A design review of a minibinder for a bacterial nitric oxide synthase

The residue to know first at this site is a tyrosine in a target loop, because several parts of the binder meet on it. The target is nitric oxide synthase from Burkholderiales, and the chain shown may be one domain of it. The binder is a minibinder of 64 residues. Every structure and every outcome described here is computed, not measured in a laboratory.

Target sequence: MSTPSKLLILVGTMTNTAEYVAQAIEMDCADLVSSIEVRLMDGLGIQVFEEDALYVICTSTYGAGDVPDNARHLYESLASEPKYLGSVRYGVIALGDSVYPQTFCNGGLRFDERLADLGAVRIGEVFRHDASAGTEPEVVCTAWAREWLAFALNATT
Starting binder sequence: PLTEVEEQIVDFFLENDEEIDARLGQDDLEEVAEDFWREFVRETGAETTVEAFEAVLNRFYFIQ

Backbone model:
Amino acid sequence: MSTPSKLLILVGTMTNTAEYVAQAIEMDCADLVSSIEVRLMDGLGIQVFEEDALYVICTSTYGAGDVPDNARHLYESLASEPKYLGSVRYGVIALGDSVYPQTFCNGGLRFDERLADLGAVRIGEVFRHDASAGTEPEVVCTAWAREWLAFALNATT
Amino acid sequence: PLTEVEEQIVDFFLENDEEIDARLGQDDLEEVAEDFWREFVRETGAETTVEAFEAVLNRFYFIQ
């Protein structure tokens, strides 16, 4: 069996928006997979990617395009304790604000770059949510996640 | 879209990011905003209140 029965959503957040998005996905997508876990990135290291799961990186952007505070340890571990992640399959929900075009969604994009550099395979495109769009992030991110998860489960079979 | 003053504020954040980020790790948003608002107005002469400056600071650092 090559298809994980678990989705693990790793959350980077300063003000809880990414956590609320992840929780909405957990509630809405429960019919698609045996298990969905929302896990805050606090204190995590690269070893989190050893689990038998599909991963979603769900993170906001801090300041000038940095990862949120609770994501710092995990993010740094991808550079300081590198290992090959070739069996890892993941998606990205990157929150940002287009009024800052130079750094738009860079929190999630920085994670994507480091995971790809270690051999992890992104399924689909990075999903970018724009705080200036006037849409509810829980609604639009959940709609994306439902289609993504269905696609990812089929792609990994 | 950002106003012209708000664009100047964001440029200031980008130019001073390391110092502002360090202060946000140590001090309340309001204290950090007041200190950097004074510096911003001194350097640019822009007409803006500390409250308006703080709102942009909060949005730029925390709301994305």

That tyrosine is Y100. In the starting model, the binder's V10, R59, F60 and Q64 all rest against it. Nearby, target D97 offers a negative charge, which binder R59 meets with a salt bridge. A second target loop, S60 to A64, includes another tyrosine, Y62, and the small residues G63 and A64. The end of the binder's helix 3 and the short tail after it, F60 to Q64, run along this loop, and backbone hydrogen bonds tie the two chains together at target T15, T61, G63 and G96. Binder D21, on helix 1, hydrogen-bonds to target Y62 but sits near target D66, which carries the same charge. At the other end, binder L2 covers target V99.

Trial 1 makes two changes to the starting design, L14I and Y61N. L14, on helix 1, touches target A64. Y61, on helix 3, lies against target Y62 and G63 and shares a backbone hydrogen bond with G63. The pair is predicted to bind much worse, so the starting design remains the best design so far. The model gives no reliable placement for either new residue. A likely reason is that asparagine lacks the aromatic ring that covers Y62 and G63, though the two changes are not separated here.

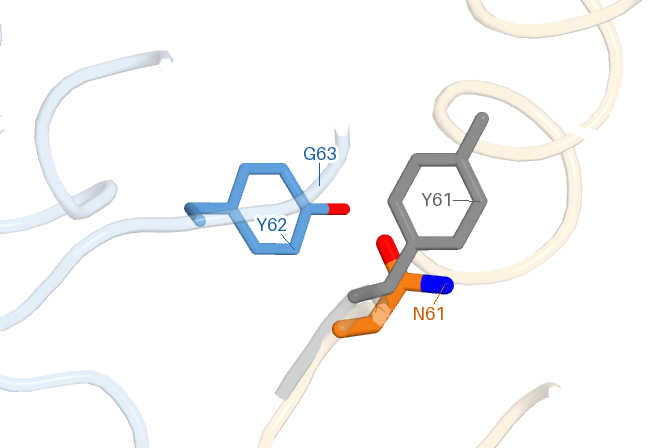
Close-up of Y61N, with the old side chain in gray, the new one in orange and target residues Y62 and G63 in blue. Only one of the repeated predictions is pictured each time, with dashes for its possible hydrogen bonds; the description keeps to bonds found in a majority of the models.

Trial 2 changes two neighbors on helix 3, R59Q and F60L. R59 forms the salt bridge with target D97, hydrogen-bonds to S132 and lies against V99 and Y100. F60 covers target G63, A64 and Y100 and has a backbone hydrogen bond with G63. Together the changes are predicted to bind much worse, and neither is kept. The new contacts can't be read with any trust. Glutamine is polar but uncharged, so the loss of the charge pair with D97 probably contributes; the share due to F60L is unknown.

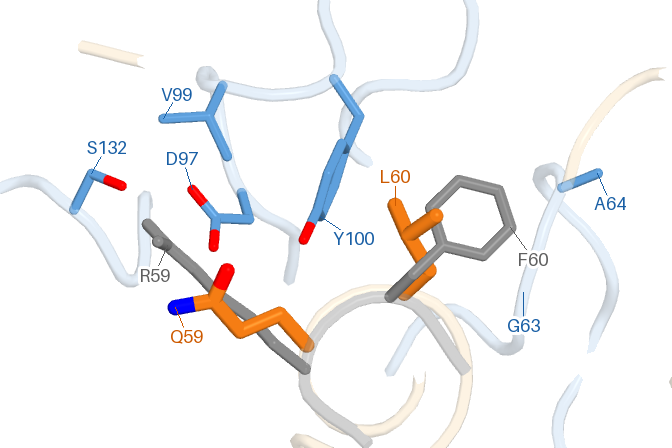
Close-up of F60L and R59Q, laid onto the earlier design's pose, with target residues G63, A64, D97, V99, Y100 and S132.

Trial 3 pairs L2F with F62S. L2 sits in the loop before helix 1 and covers target V99. F62, near the end of helix 3, rests against target M14 and Y62, while its backbone hydrogen-bonds to T15. This variant, too, is predicted to bind much worse, and the starting design stands. Neither new residue has a dependable position in the model. Serine is small and polar where a large greasy ring had been, which may be the costlier change, but the trial can't prove it.

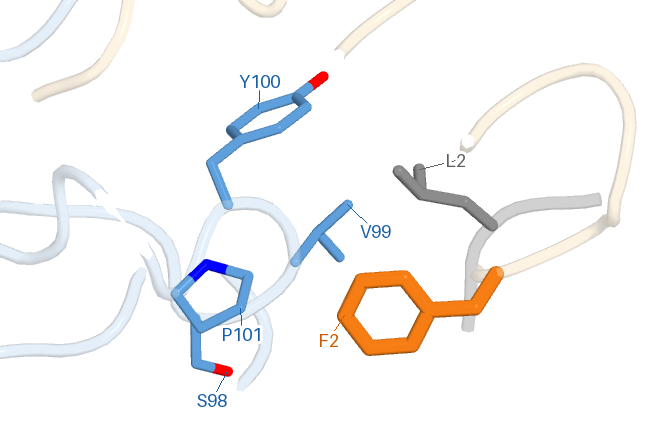
Close-up of L2F beside target residues S98, V99, Y100 and P101.

Trial 4 combines L2T with Q64F. L2 again is the residue over target V99. Q64, the last residue of the binder, has backbone hydrogen bonds with target T61 and G96, touches T61, G96 and Y100, and uses its side chain to hydrogen-bond to the backbone of G63. The prediction is much worse binding, and both changes are dropped. T2 loses its steady hold on the target, while F64 moves to a largely different set of neighbors, T17, L95, G96, H129, A131 and P137, with backbone hydrogen bonds to T13 and T15. Elsewhere, binder E6 gains a hydrogen bond to Y100, F60 reaches T103 and I63 reaches A131. These new contacts evidently don't make up for the old ones; phenylalanine's side chain can't replace the hydrogen bond to G63.

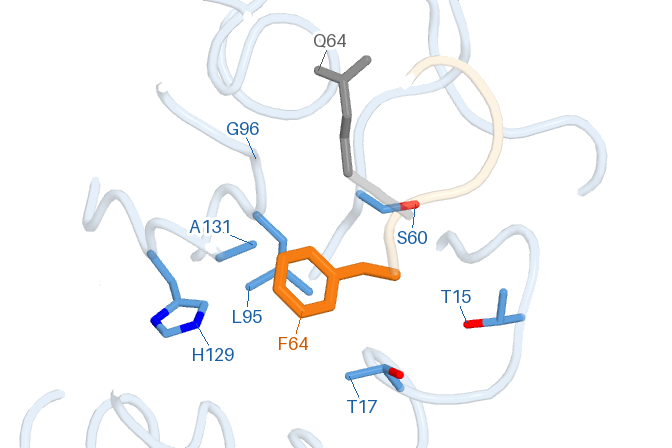
Close-up of Q64F, with the old binder laid onto the new pose, and target residues T15, T17, S60, L95, G96, H129 and A131.

In trial 5 the changes are D21L and Y61V. D21 hydrogen-bonds to target Y62 and rests against it, with target D66 close enough for the two negative charges to oppose each other. Y61 covers Y62 and G63 and pairs with the G63 backbone. Removing the charge of D21 does not rescue this variant, which is predicted to bind much worse and is set aside. No trustworthy contacts replace the old ones. Valine has no ring to lay against Y62, and leucine can't keep the hydrogen bond, so either change could be responsible.

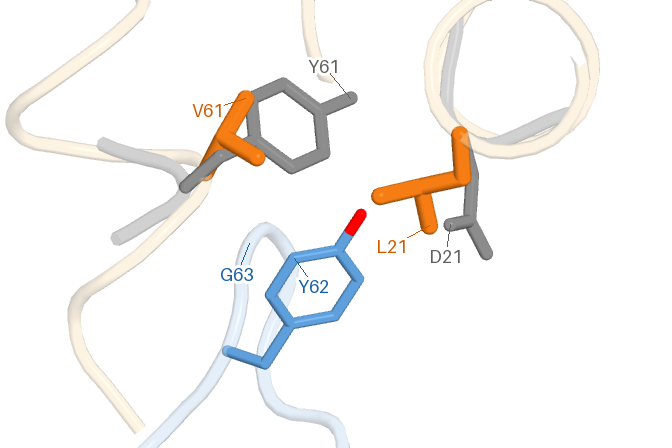
Close-up of Y61V and D21L, laid onto the earlier design's pose, with target residues Y62 and G63.

Trial 6 tries L24I with Q64R. L24, on helix 1, only grazes target Y62. Q64 holds its place at T61, G63, G96 and Y100 as before. The outcome is again a prediction of much worse binding, with the starting design still in the lead. I24 grazes Y62 just as leucine did. R64 keeps its backbone bond with T61 and its side-chain bond to the G63 backbone, touches G96, D97 and Y100, and adds a hydrogen bond to T103. What disappears is the backbone pairing with G96, which may matter, although the contacts alone don't account for so large a drop.

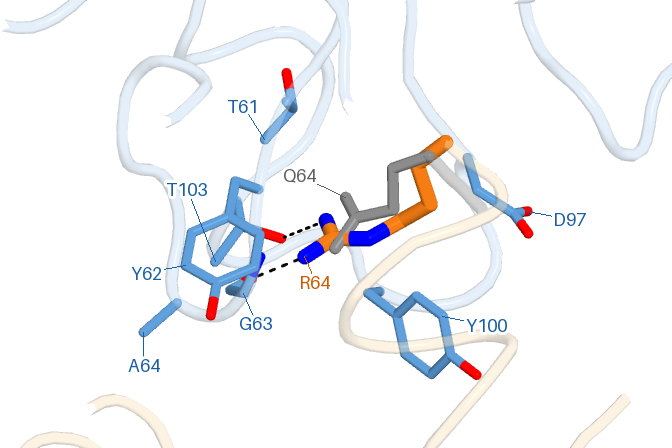
Close-up of Q64R, with target residues T61, Y62, G63, A64, D97, Y100 and T103.

Trial 7 keeps a ring at both of its positions: F60H and Y61W. F60 covers target G63, A64 and Y100; Y61 covers Y62 and G63; both have backbone hydrogen bonds with G63. Even so, the pair is predicted to bind much worse, and neither change is carried forward. The new residues have no dependable placement. Histidine is more polar than phenylalanine and tryptophan is bulkier than tyrosine, so a ring alone is probably not enough here.

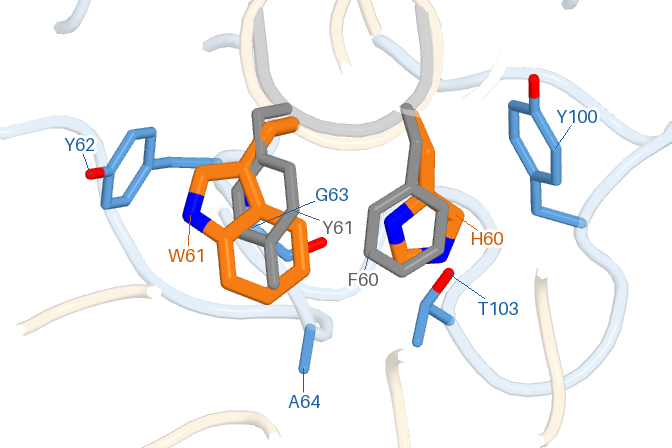
Close-up of Y61W and F60H, with target residues Y62, G63, A64, Y100 and T103.

Trial 8 introduces Q26S and Q64Y. Q26, on helix 1, has no steady contact with the target, while Q64 has the full set described above. The variant is predicted to bind worse, a plain loss and not a large one, and the best design so far is unchanged. S26 still touches nothing steadily. Y64 turns to T17, L95, H129, A131 and P137, hydrogen-bonds to H129, and makes backbone bonds to T13 and T15; binder I63 also gains A131. The likely cost is the lost set of hydrogen bonds at T61, G63 and G96.

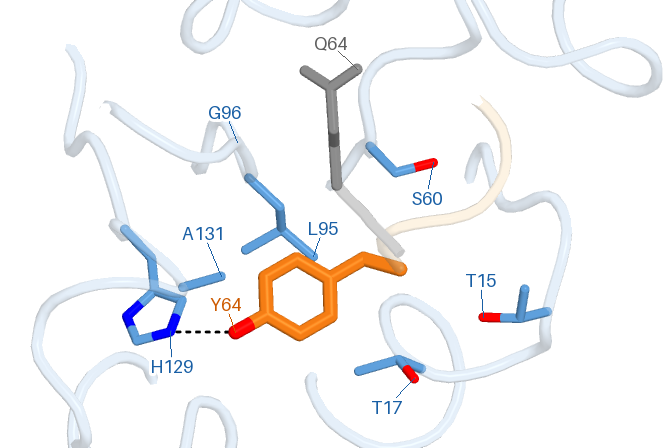
Close-up of Q64Y, with the old binder laid onto the new pose, and target residues T15, T17, S60, L95, G96, H129 and A131.

Trial 9 makes F62R and Q64M. F62 rests against target M14 and Y62 with a backbone bond to T15, and Q64 ties the tail to T61, G63 and G96. Much worse binding is predicted, so both originals stay. No contacts can be read reliably for R62 or M64. Arginine puts a charge where a greasy ring had been, and methionine gives up the amide that bonds to G63; the trial doesn't say which hurts more.

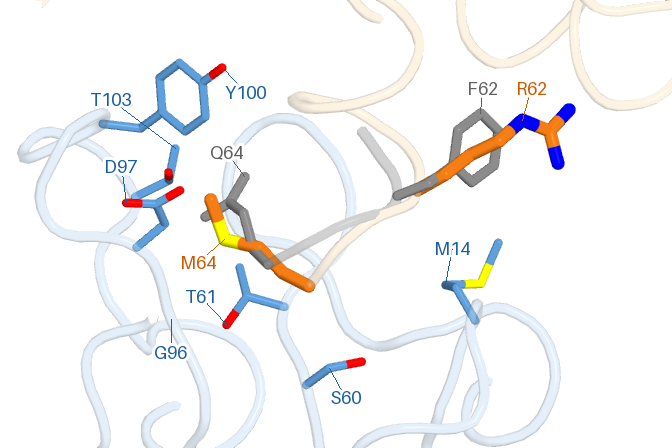
Close-up of Q64M and F62R, with target residues M14, S60, T61, G96, D97, Y100 and T103.

Trial 10 brings L14I back, this time with N58F. L14 touches target A64, and N58, on helix 3, has no steady contact with the target. This design is predicted to bind much better and becomes the best design so far, so I14 and F58 are carried forward. Yet I14 no longer has a steady contact, and F58 merely grazes T15. The interface contacts don't explain so large a gain, and the two changes can't be credited separately. The result does suggest that L14I was not the main problem in trial 1.

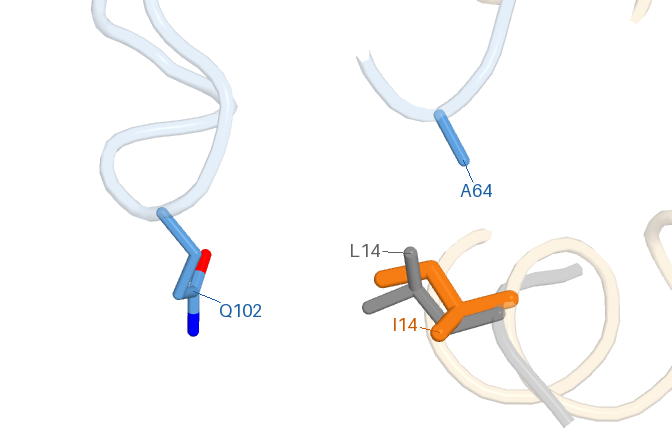
Close-up of L14I, with target residues A64 and Q102.

Trial 11, built on that new best, makes Y61I and Q64K. Y61 still covers target Y62 and G63, and Q64 still holds T61, G63, G96 and Y100. The variant is predicted to bind much worse and is not kept. Neither new side chain can be placed with confidence. Isoleucine is greasy but has no ring, which fits the earlier losses at position 61, while lysine exchanges a neutral amide for a charge.

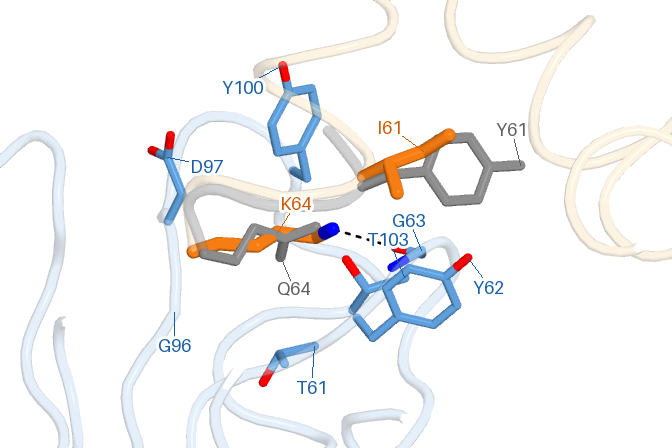
Close-up of Q64K and Y61I, with target residues T61, Y62, G63, G96, D97, Y100 and T103.

Trial 12 returns to L2F and joins it to Q64W. L2 covers target V99; Q64 keeps its bonds at T61, G63 and G96. The prediction is much worse binding, leaving the trial 10 design in front. The model offers no dependable contacts for F2 or W64. Tryptophan is far larger than glutamine and lacks its amide, a likely handicap, but L2F may also contribute.

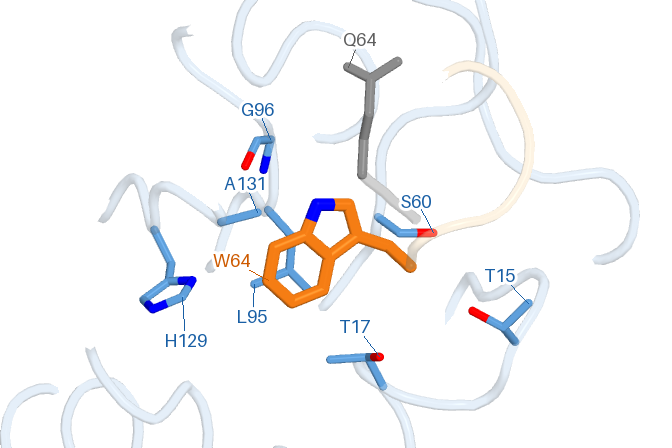
Close-up of Q64W, laid onto the earlier design's pose, with target residues T15, T17, S60, L95, G96, H129 and A131.

In trial 13 the changes are L24F and R59V. L24 grazes target Y62, and R59 holds its salt bridge with D97 and its hydrogen bond to S132. The pair is predicted to bind much worse, and R59 stays. F24 grazes Y62 as before, whereas V59 only skims Y100, and binder Q64 loses its backbone bond with G96. Valine has no charge to answer D97, which is the most likely reason, as with glutamine in trial 2.

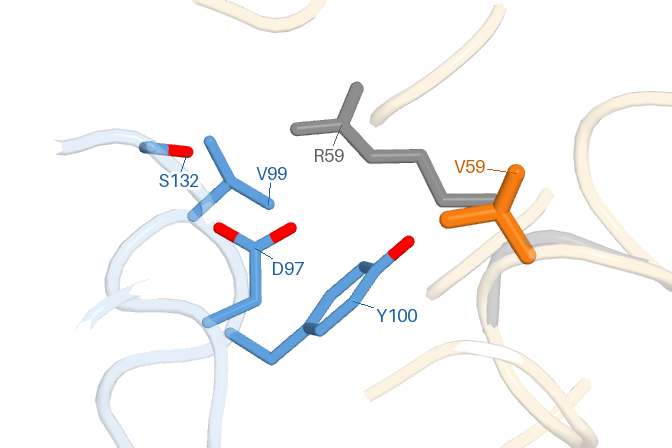
Close-up of R59V, with target residues D97, V99, Y100 and S132.

Trial 14 makes P1S and D21S. P1 grazes target V99; D21 hydrogen-bonds to Y62 and rests against it, near D66. The variant is predicted to bind worse, though not drastically, and the best design so far holds. S1 grazes V99 just as proline did. S21 is left with only a light touch on Y62, and binder Y61 loses its backbone bond with G63. Serine's shorter side chain probably gives Y62 less to hold, a cost that relief from the repulsion at D66 doesn't cover.

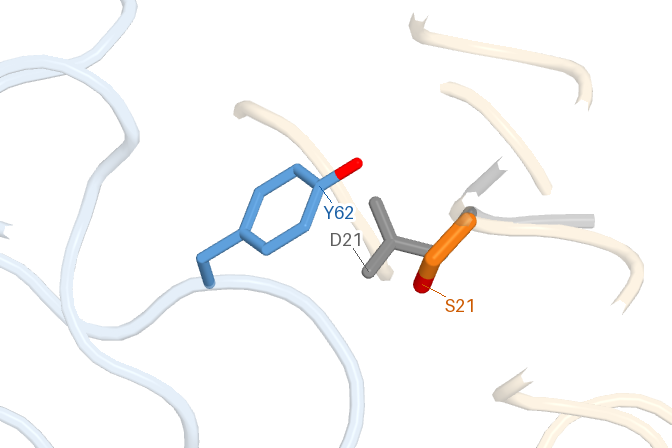
Close-up of D21S, with target residue Y62.

Trial 15 sets L24E beside Q64F. L24 has its slight contact with target Y62, and Q64 its bonds at T61, G63 and G96. Much worse binding is predicted, and neither change survives. No contacts can be trusted for E24 or F64. Phenylalanine again lacks the amide that reaches G63, but the new negative charge at position 24 may also do harm.

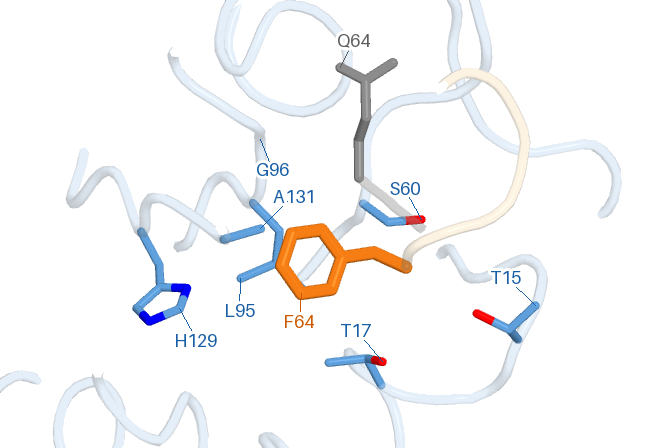
Close-up of Q64F, laid onto the earlier design's pose, with target residues T15, T17, S60, L95, G96, H129 and A131.

Trial 16 changes F62Y and I63L. F62 rests against target M14 and Y62 with its backbone bonded to T15, and I63, in the tail, grazes T15 and A131. This design is predicted to bind better and becomes the new best, carrying both changes forward. Every listed contact at the two positions is the same as before. Tyrosine keeps the ring that serine and arginine lack, which fits the earlier losses, but the contacts don't explain the gain or divide it between the two changes.

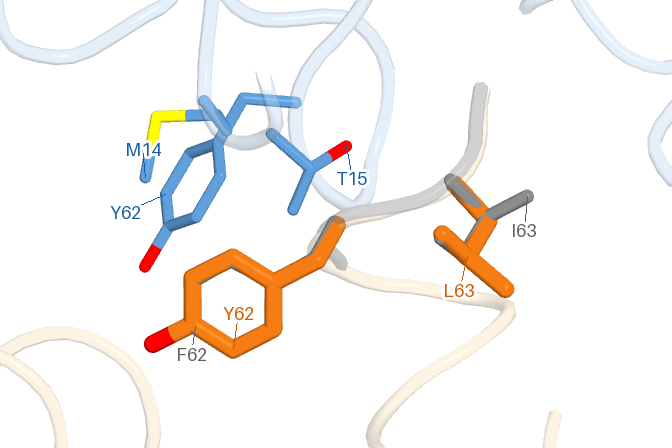
Close-up of F62Y and I63L, with target residues M14, T15 and Y62.

The best design overall is the one from trial 16. It differs from the start by L14I, N58F, F62Y and I63L, and is predicted to bind much better than the start.

Final binder sequence: PLTEVEEQIVDFFIENDEEIDARLGQDDLEEVAEDFWREFVRETGAETTVEAFEAVLFRFYYLQ

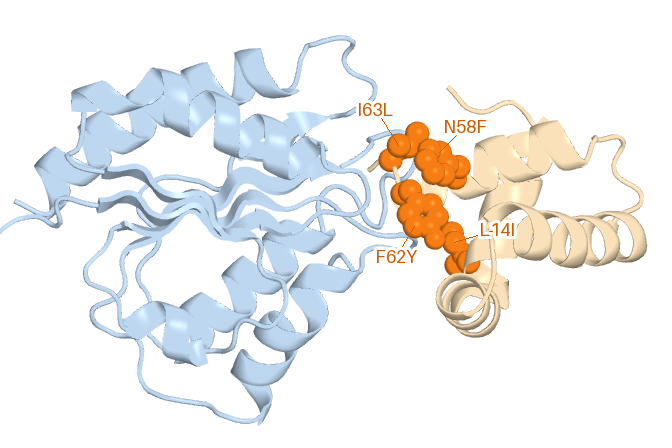
The whole final complex, with the target in pale blue, the binder in pale orange and the side chains that differ from the start as orange spheres.

For this target, the predictions favor a binder that keeps the end of helix 3 and its tail closely matched to the target loops. Position 59 wants a positive charge for target D97; glutamine and valine both appear in losing pairs. Position 60 favors a greasy ring over G63, A64 and Y100, and position 61 favors tyrosine against target Y62 and G63, since neither smaller side chains nor tryptophan do well there. Position 62 wants a large aromatic residue beside M14 and Y62, with tyrosine in the best design, and not serine or arginine. Position 64 favors glutamine: every replacement tried, whether greasy, aromatic or charged, comes with a loss, and wherever the new contacts can be read, the backbone bond with G96 is gone. On helix 1, aspartate at position 21 seems worth keeping for its bond to Y62, despite D66 nearby. Leucine at position 2 is the safer choice over V99. Most of these lessons come from paired changes, so they remain provisional, and the gains that arrive with positions 14, 58, 62 and 63 are a reminder that contacts alone don't explain everything.